# Minibinder Designs Against a Bacteroidota 6-Carboxy-5,6,7,8-tetrahydropterin Synthase

The target is 6-carboxy-5,6,7,8-tetrahydropterin synthase from Bacteroidota.

Target sequence: MKTVRITKEINFEMAHALYGHDGPCKDIHGHSYKLTVTLRGKPIDDSASPKFGMVMDFADLKRILKSKVTDEFDHAVLVWDQSPFAKMAQDPLYGNIIPVSFQPTCENILLEIVRRVRPELPDGVELASMRLRETATSYAEWQAEDPN

Starting minibinder sequence: VDIDDLSPEDKRKVYRFHRNALALAFAIQRRLLEEDNNEEEVIIVKGRLLIPLGDEALVIPLKIEVTKRKDGSVTWTLRWREELLPVEEVANQ

Backbone model:
Amino acid sequence: MKTVRITKEINFEMAHALYGHDGPCKDIHGHSYKLTVTLRGKPIDDSASPKFGMVMDFADLKRILKSKVTDEFDHAVLVWDQSPFAKMAQDPLYGNIIPVSFQPTCENILLEIVRRVRPELPDGVELASMRLRETATSYAEWQAEDPN
Amino acid sequence: VDIDDLSPEDKRKVYRFHRNALALAFAIQRRLLEEDNNEEEVIIVKGRLLIPLGDEALVIPLKIEVTKRKDGSVTWTLRWREELLPVEEVANQ
């Protein structure tokens, strides 16, 4: 069986504030994010399987990405829990404000998504790479082969 | 004046103003993402909330700026400031 890569993209709208930034990112601002998830594995070789011939069913991957990413992050505002913005999360009338333990840069949001998604993959399926695009010209990328 | 020092009723006004601002920013973003063109566009919405506190007022000016780029992507910012001003100064704005 040959190893192949499969890729799924999802979009969501999210905002963040980068407390302490010396430019406009210190204000709450929102982007149209695109998350690109690339898995690798061998197509299932059991003709009795309802998933015969797939590395992983894209519907199952979509369900994981919904439950681990977009259910929480879509239309949310991420703020560092050590910033003054964090007290806005004390009451949901302020909006959907999510305090996080990291400065919510594109890079750190990506790393958190990797942390959430990677353990949810079935045996024999690897996360090969993930990319979080923040603007037309800017994205962060994680690759399994990079050293940690 | 700290928002935490406001009456519960006045805190709710501030919280609702902020929530409505976020909802508006995301709604405008959604509208612009759904447009079937590649034209650049900037939408600016300004408003303010005023809470009287005797001789002074807490003033919260709001600015939402939503930008559609030629590639169809949409980014926005929300500027939010809290200012305590004499009531007569607010009337001059």
């Amino acid at each position: 069986m040959k190893t192949v890569r499969i890729t799924k993209e999802i979009n969501f709208e999210m905002a963040h504030a980068l407390y302490g930034h010396d430019g406009p990112c210190k204000d709450i601002h929102g982007h149209s994010y695109k998350l690109t998830v690339t898995l690798r594995g061998k197509p299932i070789d059991d003709s009795a399987s309802p998933k015969f011939g797939m590395v992983m069913d894209f519907a199952d991957l979509k369900r994981i990405l919904k439950s681990k990413v977009t259910d929480e992050f879509d239309h949310a505002v991420l703020v560092w829990d050590q910033s003054p913005f964090a007290k806005m999360a004390q009451d949901p009338l302020y909006g959907n404000i999510i305090p996080v333990s990291f400065q919510p840069t594109c890079e750190n949001i990506l790393l958190e998504i990797v942390r959430r998604v990677r353990p949810e993959l079935p045996d024999g399926v690897e996360l090969a790479s993930m990319r979080l695009r923040e603007t037309a010209t800017s994205y962060a990328e994680w690759q399994a082969e990079d050293p940690n | 004046v700290d928002i935490d020092d406001l009456s519960p009723e006045d805190k709710r006004k501030v919280y609702r103003f902020h929530r409505n601002a976020l909802a508006l920013a995301f709604a405008i973003q959604r509208r612009l993402l759904e447009e079937d063109n590649n034209e650049e566009e900037v939408i600016i919405v300004k408003g303010r909330l005023l809470i009287p506190l005797g001789d002074e007022a807490l003033v919260i000016p709001l600015k939402i700026e939503v930008t559609k780029r030629k590639d169809g992507s949409v980014t926005w910012t929300l500027r939010w400031r809290e200012e305590l001003l004499p009531v007569e100064e607010v009337a001059n704005q």

All structures and binding changes described here were computed by a model that judges predicted interfaces; none was measured.

## 1. Asp2Tyr/Gln29Gly

The first design carried two mutations. Asp2, in the binder's N-terminal loop, had no lasting contact with the target. Gln29, on the first helix, packed against the target's Glu13 and hydrogen-bonded through its side chain to the backbone of His31 and to Ser32. Predicted affinity fell sharply, and the starting design was kept. The model could not place either new residue with confidence. Glycine has no side chain to reach the target and tends to loosen a helix, which may have contributed, but the effect of Asp2Tyr cannot be separated.

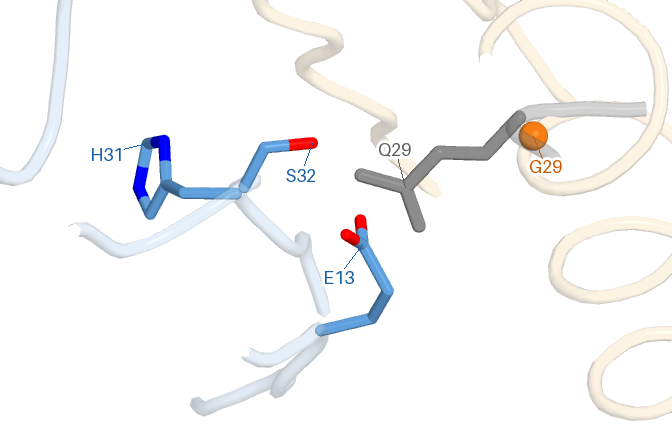
Close-up of Gln29Gly, with the old side chain in gray, the new residue in orange and the target's Glu13, His31 and Ser32 in blue. Each close-up shows one of several predicted models, with close polar atoms joined by dashes; the text follows the consensus of the predictions, so the two can differ.

## 2. Val14Ile/Leu22Met

Both mutations lay on the first helix of the starting design. Val14 only grazed the target's Tyr94, while Leu22 packed against Val77. The modelled interface deteriorated, so neither change was carried forward. Ile14 still only grazed Tyr94, Met22 moved its packing from Val77 to Ile97, and the binder's Thr75 gained contact with His31. All the exchanged side chains are nonpolar, and these contacts do not clearly explain the loss.

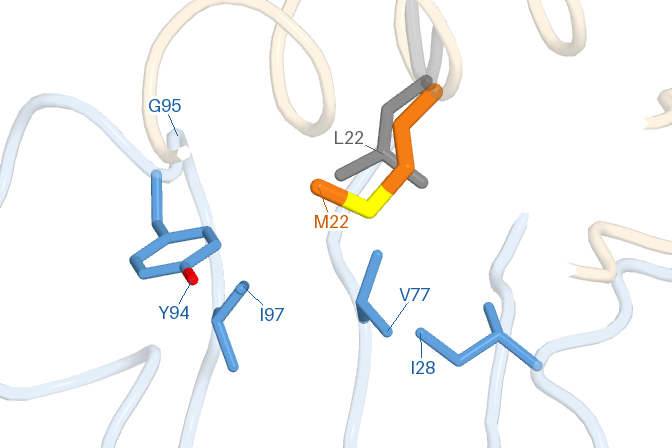
Close-up of Leu22Met near the target's Val77 and Ile97.

## 3. Gln29Tyr/Thr75Asn

This design returned to Gln29, with its packing on Glu13 and hydrogen bonds to Ser32 and the His31 backbone, and paired it with Thr75. That residue, on the binder's third strand, hydrogen-bonded to the target's His31. The pair is expected to hurt binding badly, and the starting design remained the best design so far. Neither new side chain could be placed reliably. Tyrosine is much bulkier than glutamine and may have fitted poorly, though the two mutations were not tested apart.

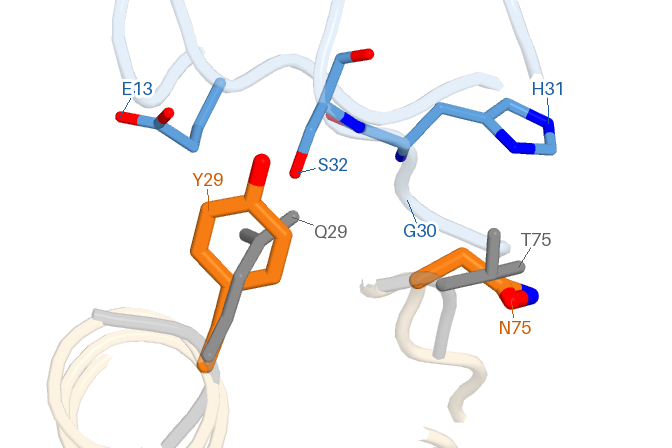
Close-up of Gln29Tyr and Thr75Asn laid onto the earlier design's placement, with the target's Glu13, His31 and Ser32.

## 4. Trp76His

Trp76 sits on the third strand, facing the target. Its side chain packed on Ala15, Ile28, His29 and Gly30, and its backbone hydrogen-bonded with that of Gly30. With histidine as the only change, the modelled interface became worse, and Trp76 was retained. The model gave no dependable position for His76. Histidine is aromatic but smaller and more polar, so it probably could not cover the same surface.

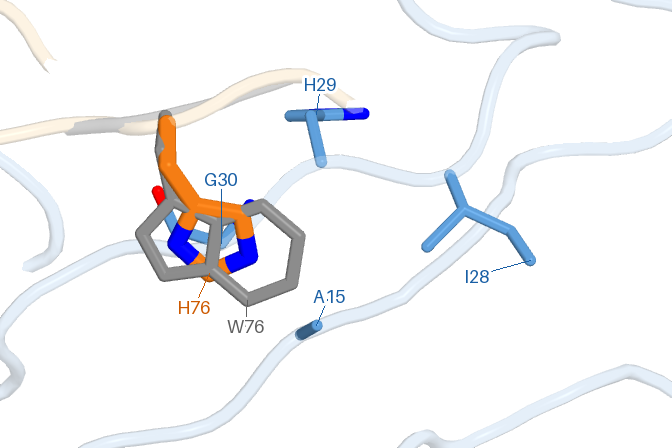
Close-up of Trp76His with the target's Ala15, Ile28, His29 and Gly30.

## 5. Gln29Asn/Ser73Phe

Here Gln29, contacting the target's Glu13, His31 and Ser32, was shortened by one carbon. Ser73, at the start of the third strand, had only brushed Ala136 and was changed to a large aromatic residue. Predicted affinity fell, and both original residues stayed. Asn29 kept the hydrogen bond to Ser32 but not the other contacts, while Phe73 packed on Arg133, Thr135 and Ala136. The binder's Leu33 also reached Ser32. The shorter side chain at 29 may have given up useful reach, but the added contacts elsewhere leave the result only partly explained.

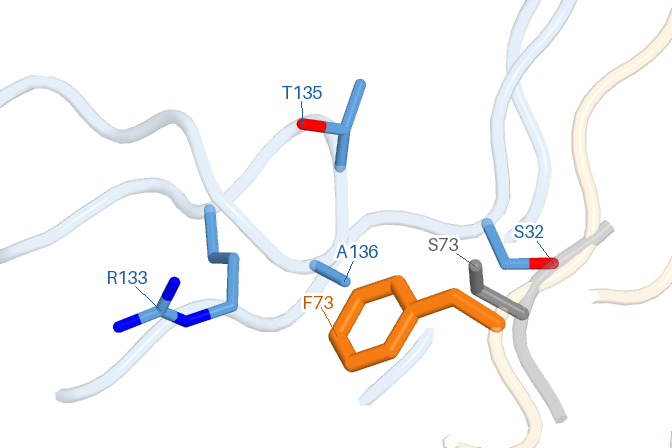
Close-up of Ser73Phe with the target's Arg133, Thr135 and Ala136.

## 6. Arg16Met

Arg16, on the first helix, lay at the edge of the interface and only grazed the target's Leu93. Replacing it with methionine left predicted affinity about level, and the starting design was kept. Met16 packed more firmly on Leu93, as one nonpolar side chain can on another, while the binder's Arg79 no longer packed on Asp27. The gain and the loss may have roughly cancelled.

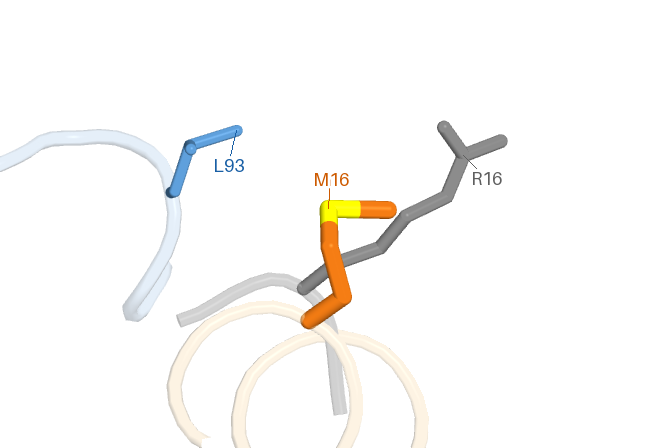
Close-up of Arg16Met beside the target's Leu93.

## 7. Arg12Trp/His18Ile

Arg12 packed on the target's Leu93. One helical stretch further along, His18 packed on Met88 and Tyr94 and hydrogen-bonded through its side chain to the Tyr94 backbone. Changing both produced essentially no predicted difference, so neither was adopted. Trp12 still packed on Leu93, and Ile18 kept its packing but, having no polar group, not the hydrogen bond. Elsewhere, the binder's Leu22 and Trp80 gained contact with Ile28, while Tyr15 lost Leu93, Arg19 lost Gly95 and Arg79 lost its salt bridge with Asp27. This mixture fits a neutral result.

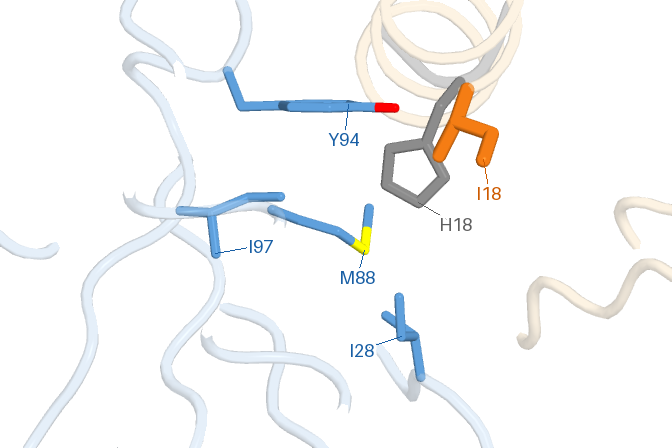
Close-up of His18Ile with the target's Met88 and Tyr94.

## 8. Arg30Asp

Arg30, on the first helix, made no lasting contact with the target in the starting design. Reversing its charge with aspartate is expected to help, and this single mutation became part of the best design so far. Asp30 packed on and hydrogen-bonded to His75, although it also sat near the like-charged Glu13. The binder's His18, Leu22 and Phe26 gained contacts with Tyr94, Ile28 and Val77, while Arg19 lost Gly95 and Gln29 lost its bond to Ser32. The new polar partnership with His75 probably outweighed the repulsion from Glu13.

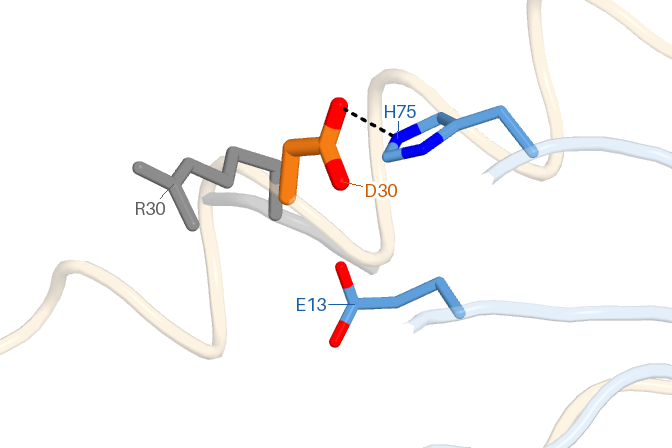
Close-up of Arg30Asp with the target's Glu13 and His75.

## 9. Leu33Lys/Trp76Asp

With Asp30 in place, two packing residues were given charged side chains. Leu33, near the end of the first helix, packed on the target's Glu13 and Ser32; Trp76 covered Ala15, Ile28, His29 and Gly30. The modelled interface deteriorated severely, and both original residues were kept. Neither replacement had a trustworthy placement. Aspartate is small and charged, a poor substitute for tryptophan's broad nonpolar surface, but how much Leu33Lys added is unknown.

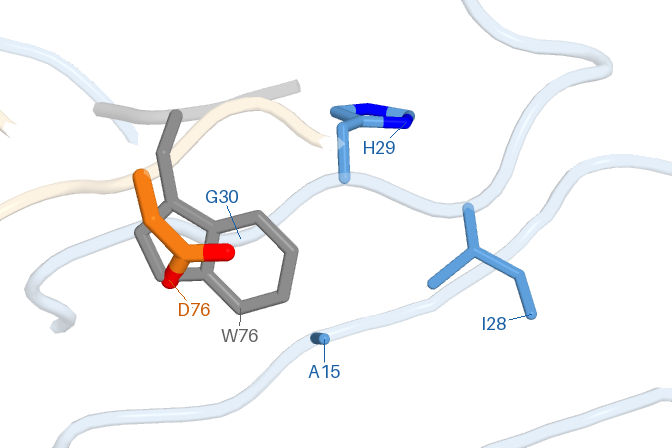
Close-up of Trp76Asp with the target's Ala15, Ile28, His29 and Gly30.

## 10. Trp76Leu

This design changed only Trp76, which still packed on the target's Ala15, Ile28, His29 and Gly30 and paired with Gly30 through its backbone. Leucine is expected to hurt binding greatly, and tryptophan stayed. The model again found no convincing arrangement. Leucine is nonpolar but smaller and not aromatic, which suggests that greasiness alone does not suffice here.

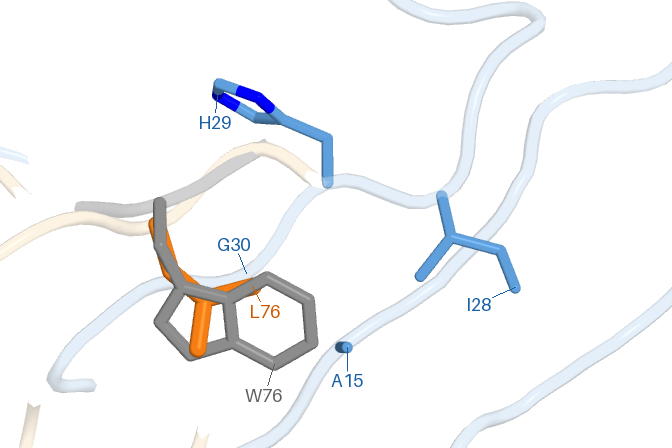
Close-up of Trp76Leu with the target's Ala15, Ile28, His29 and Gly30.

## 11. Arg16Glu/Thr75Asp

Arg16, on the first helix, no longer had a lasting target contact, while Thr75, on the third strand, hydrogen-bonded to the target's His31. Both were replaced by acidic residues. Predicted affinity rose, and both mutations joined Arg30Asp in the best design so far. Glu16 made no lasting contact, and Asp75 kept the hydrogen bond to His31. A negative charge may suit a histidine, which can carry a positive one, but the gain cannot be assigned to either mutation alone.

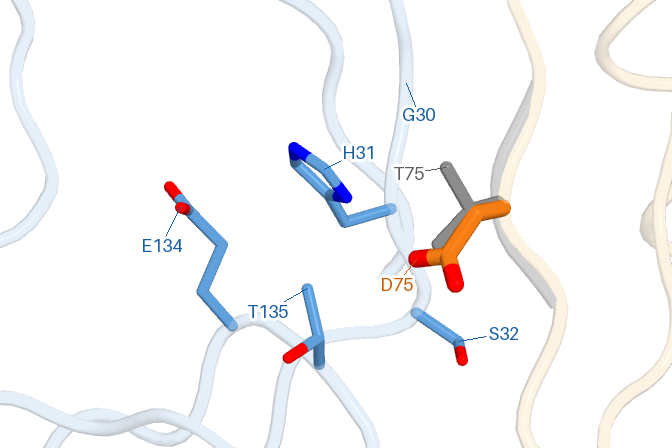
Close-up of Thr75Asp with the target's His31 and neighbouring Gly30 and Ser32.

## 12. Arg12Lys/Arg69Lys

Two arginines were exchanged for lysines, preserving charge. Arg12, on the first helix, packed on the target's Leu93; Arg69, on the second strand, brushed Ala136. The predicted change was negligible, and the arginines were retained. Lys12 only skimmed Leu93, whereas Lys69 packed on Ala136. Similar length and the same charge probably account for the small effect.

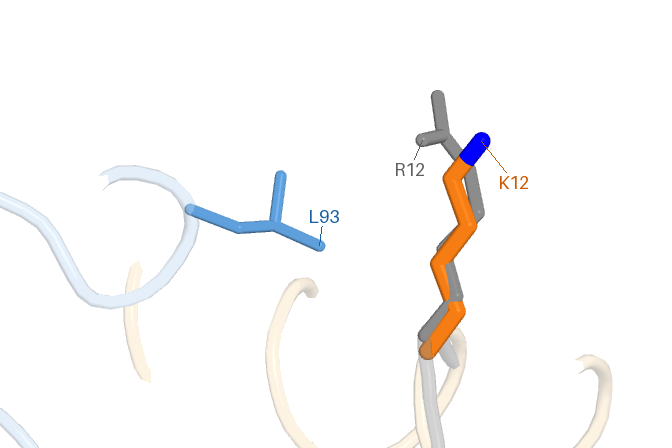
Close-up of Arg12Lys beside the target's Leu93.

## 13. Tyr15Lys

Tyr15, on the target-facing side of the first helix, packed on Asp91 and Tyr94. Lysine replaced it as the sole mutation. The modelled interface improved, and Lys15 was carried forward with Glu16, Asp30 and Asp75. Lys15 packed on Asp91, Leu93 and Tyr94 and formed a salt bridge with Asp91. The binder's His18 and Arg19 also gained hydrogen bonds to the Tyr94 backbone, and Arg19 touched Gly95, while Leu22 lost Ile28. The likeliest reason is the pairing of lysine's positive charge with Asp91's negative one.

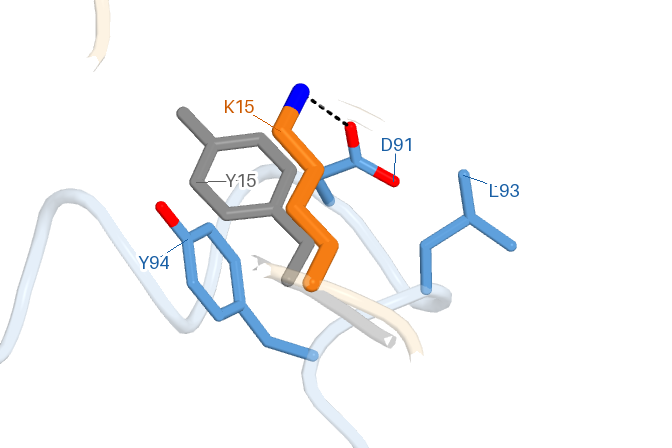
Close-up of Tyr15Lys with the target's Asp91, Leu93 and Tyr94.

## 14. Gln29Phe/Asp75Tyr

Two polar residues were replaced by aromatic ones. Gln29 packed on the target's Glu13 and hydrogen-bonded to the His31 backbone, and Asp75 hydrogen-bonded to His31. Predicted affinity dropped steeply, leaving the best design so far unchanged. Phe29 packed on Glu13, His31 and Ser32, and Tyr75 packed on His31, but the hydrogen bonds from the binder's His18 and Arg19 to the Tyr94 backbone disappeared. Bulky rings may be poor replacements for compact polar groups here, though the pair does not show which mutation mattered more.

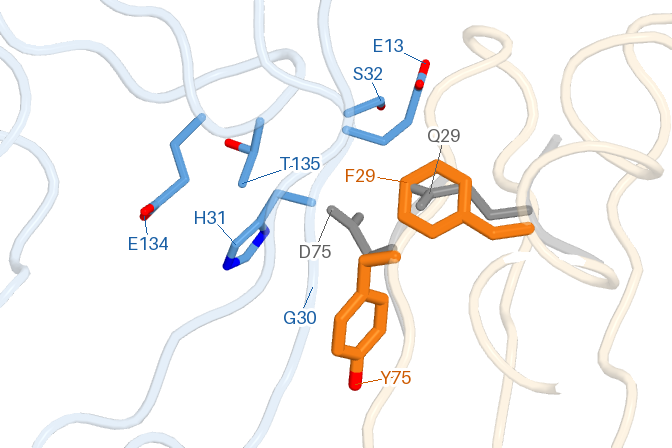
Close-up of Gln29Phe and Asp75Tyr with the target's Glu13, His31 and Ser32.

## 15. Asp30Arg

This design restored the original arginine at position 30, now alongside Lys15, Glu16 and Asp75. Asp30 had packed on and hydrogen-bonded to the target's His75, close to Glu13. Predicted affinity hardly moved, and Asp30 was kept. Arg30 formed a salt bridge with Glu13 in place of the His75 contacts. One favorable polar interaction may have substituted for another, so the benefit of aspartate seems to depend on the surrounding design.

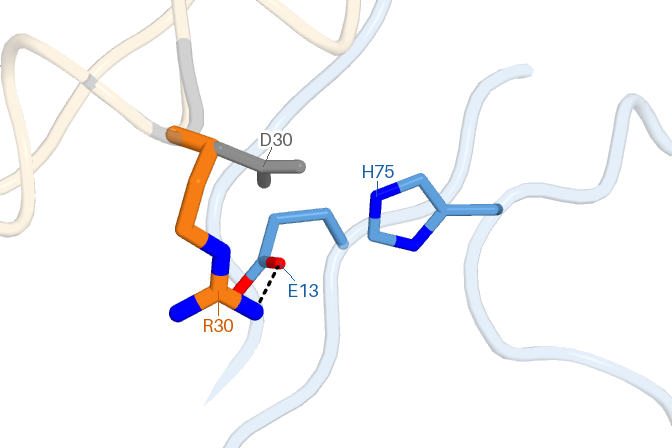
Close-up of Asp30Arg with the target's Glu13 and His75.

## 16. Asp30Tyr

The same position, where Asp30 met the target's His75 near Glu13, was next given a tyrosine. The mutation is expected to hurt, and Asp30 remained. Tyr30 made no lasting contact. The binder's Arg19 gained a side-chain hydrogen bond to the Leu93 backbone, but hydrogen bonds from His18 and Arg19 to the Tyr94 backbone were lost, as was Leu22's packing on Ile97. Tyrosine lacks a full charge and found no partner to replace His75, a plausible reason for the decline.

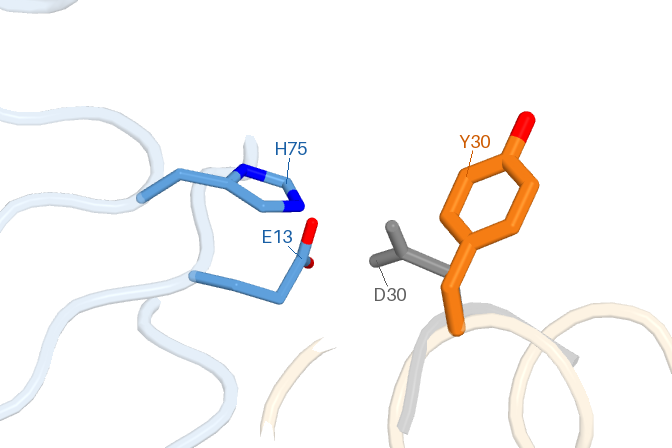
Close-up of Asp30Tyr with the target's Glu13 and His75.

## 17. Lys15Phe/Ser73Trp

Lys15 packed on the target's Asp91, Leu93 and Tyr94 and held a salt bridge with Asp91. Ser73, on the third strand, only brushed Ser32 and Ala136. With both made aromatic, the modelled interface worsened markedly, and neither mutation was kept. Phe15 still packed on Asp91 and Tyr94, and Trp73 reached Ser32, Arg133, Thr135 and Ala136. However, His18 and Arg19 lost their hydrogen bonds to the Tyr94 backbone. Uncharged phenylalanine cannot form the salt bridge with Asp91, which probably contributed; the share due to Trp73 is unclear.

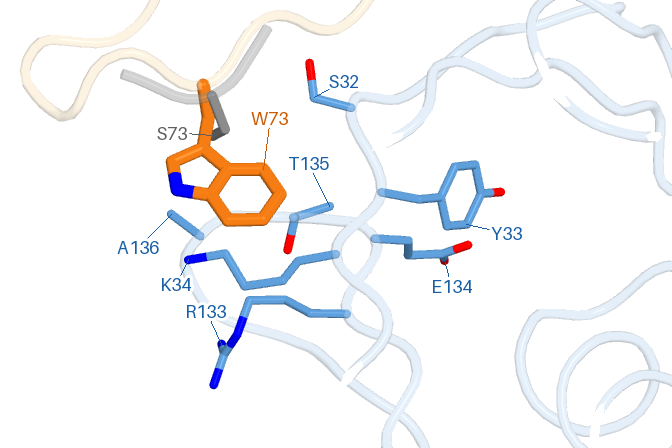
Close-up of Ser73Trp with the target's Ser32, Arg133, Thr135 and Ala136.

## 18. Gln29Met

Gln29 packed on the target's Glu13 and hydrogen-bonded to the His31 backbone. Methionine, tested alone, gave a prediction about equal to the best design so far, which was kept. Met29 packed on Glu13 and His31 without the hydrogen bond. Its similar length and nonpolar packing may have compensated.

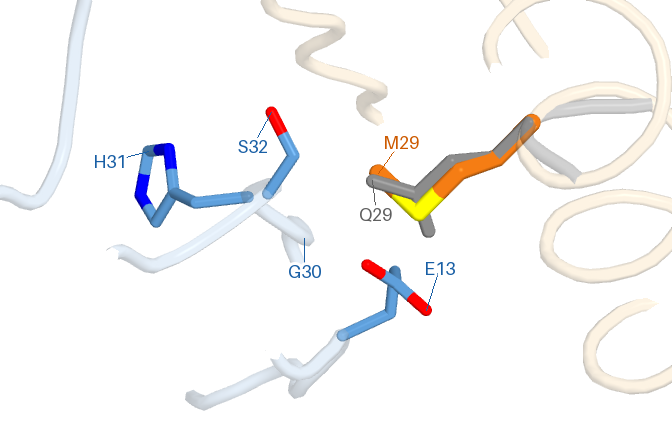
Close-up of Gln29Met with the target's Glu13, His31 and Ser32.

## The best design overall

The best design combined Tyr15Lys, Arg16Glu, Arg30Asp and Thr75Asp, and its predicted binding was far better than that of the starting design.

Final minibinder sequence: VDIDDLSPEDKRKVKEFHRNALALAFAIQDRLLEEDNNEEEVIIVKGRLLIPLGDEALVIPLKIEVTKRKDGSVDWTLRWREELLPVEEVANQ

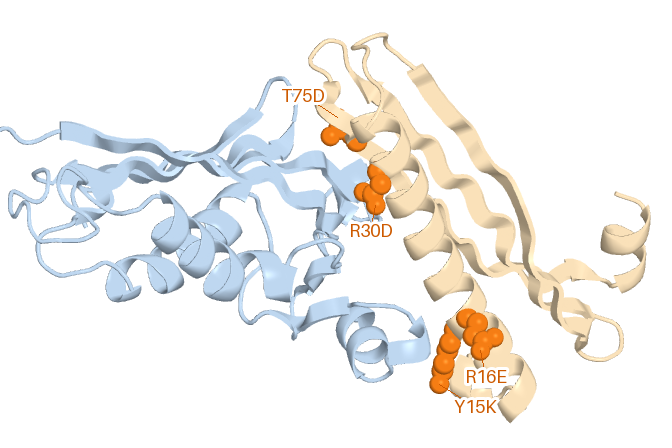
The whole final complex, with the target in pale blue, the binder in pale orange and the side chains that differ from the start shown as orange spheres.

## What this target wants from a binder

The predictions favor a broad aromatic side chain at binder position 76, over the target's Ala15, Ile28, His29 and Gly30. Tryptophan served best; histidine and leucine each hurt when tested alone, and aspartate did so as part of a pair.

Position 15 favors a long, positively charged side chain that can pair with the target's Asp91. Lysine improved on tyrosine by itself, whereas phenylalanine appeared in a much weaker pair.

Position 30, near Glu13 and His75, accepts either charge. Aspartate helped in the starting design, yet arginine was equivalent later; tyrosine was worse. At position 75, aspartate keeps a hydrogen bond to His31 and came with an improvement, but shared it with Arg16Glu. Asparagine and tyrosine there appeared only in poor pairs.

Position 29 appears to need a side chain of medium length. Glutamine and methionine were comparable, so its hydrogen bond is not essential, while glycine, asparagine, tyrosine and phenylalanine all came in weaker pairs. Positions 12 and 16 at the helix edge tolerate variation.

The predictions advise against trimming or charging position 76, and urge caution with large aromatics at 29 and 73. At 73 they added contacts without better predicted binding, though always beside another mutation. More contact, on its own, was not a reliable guide.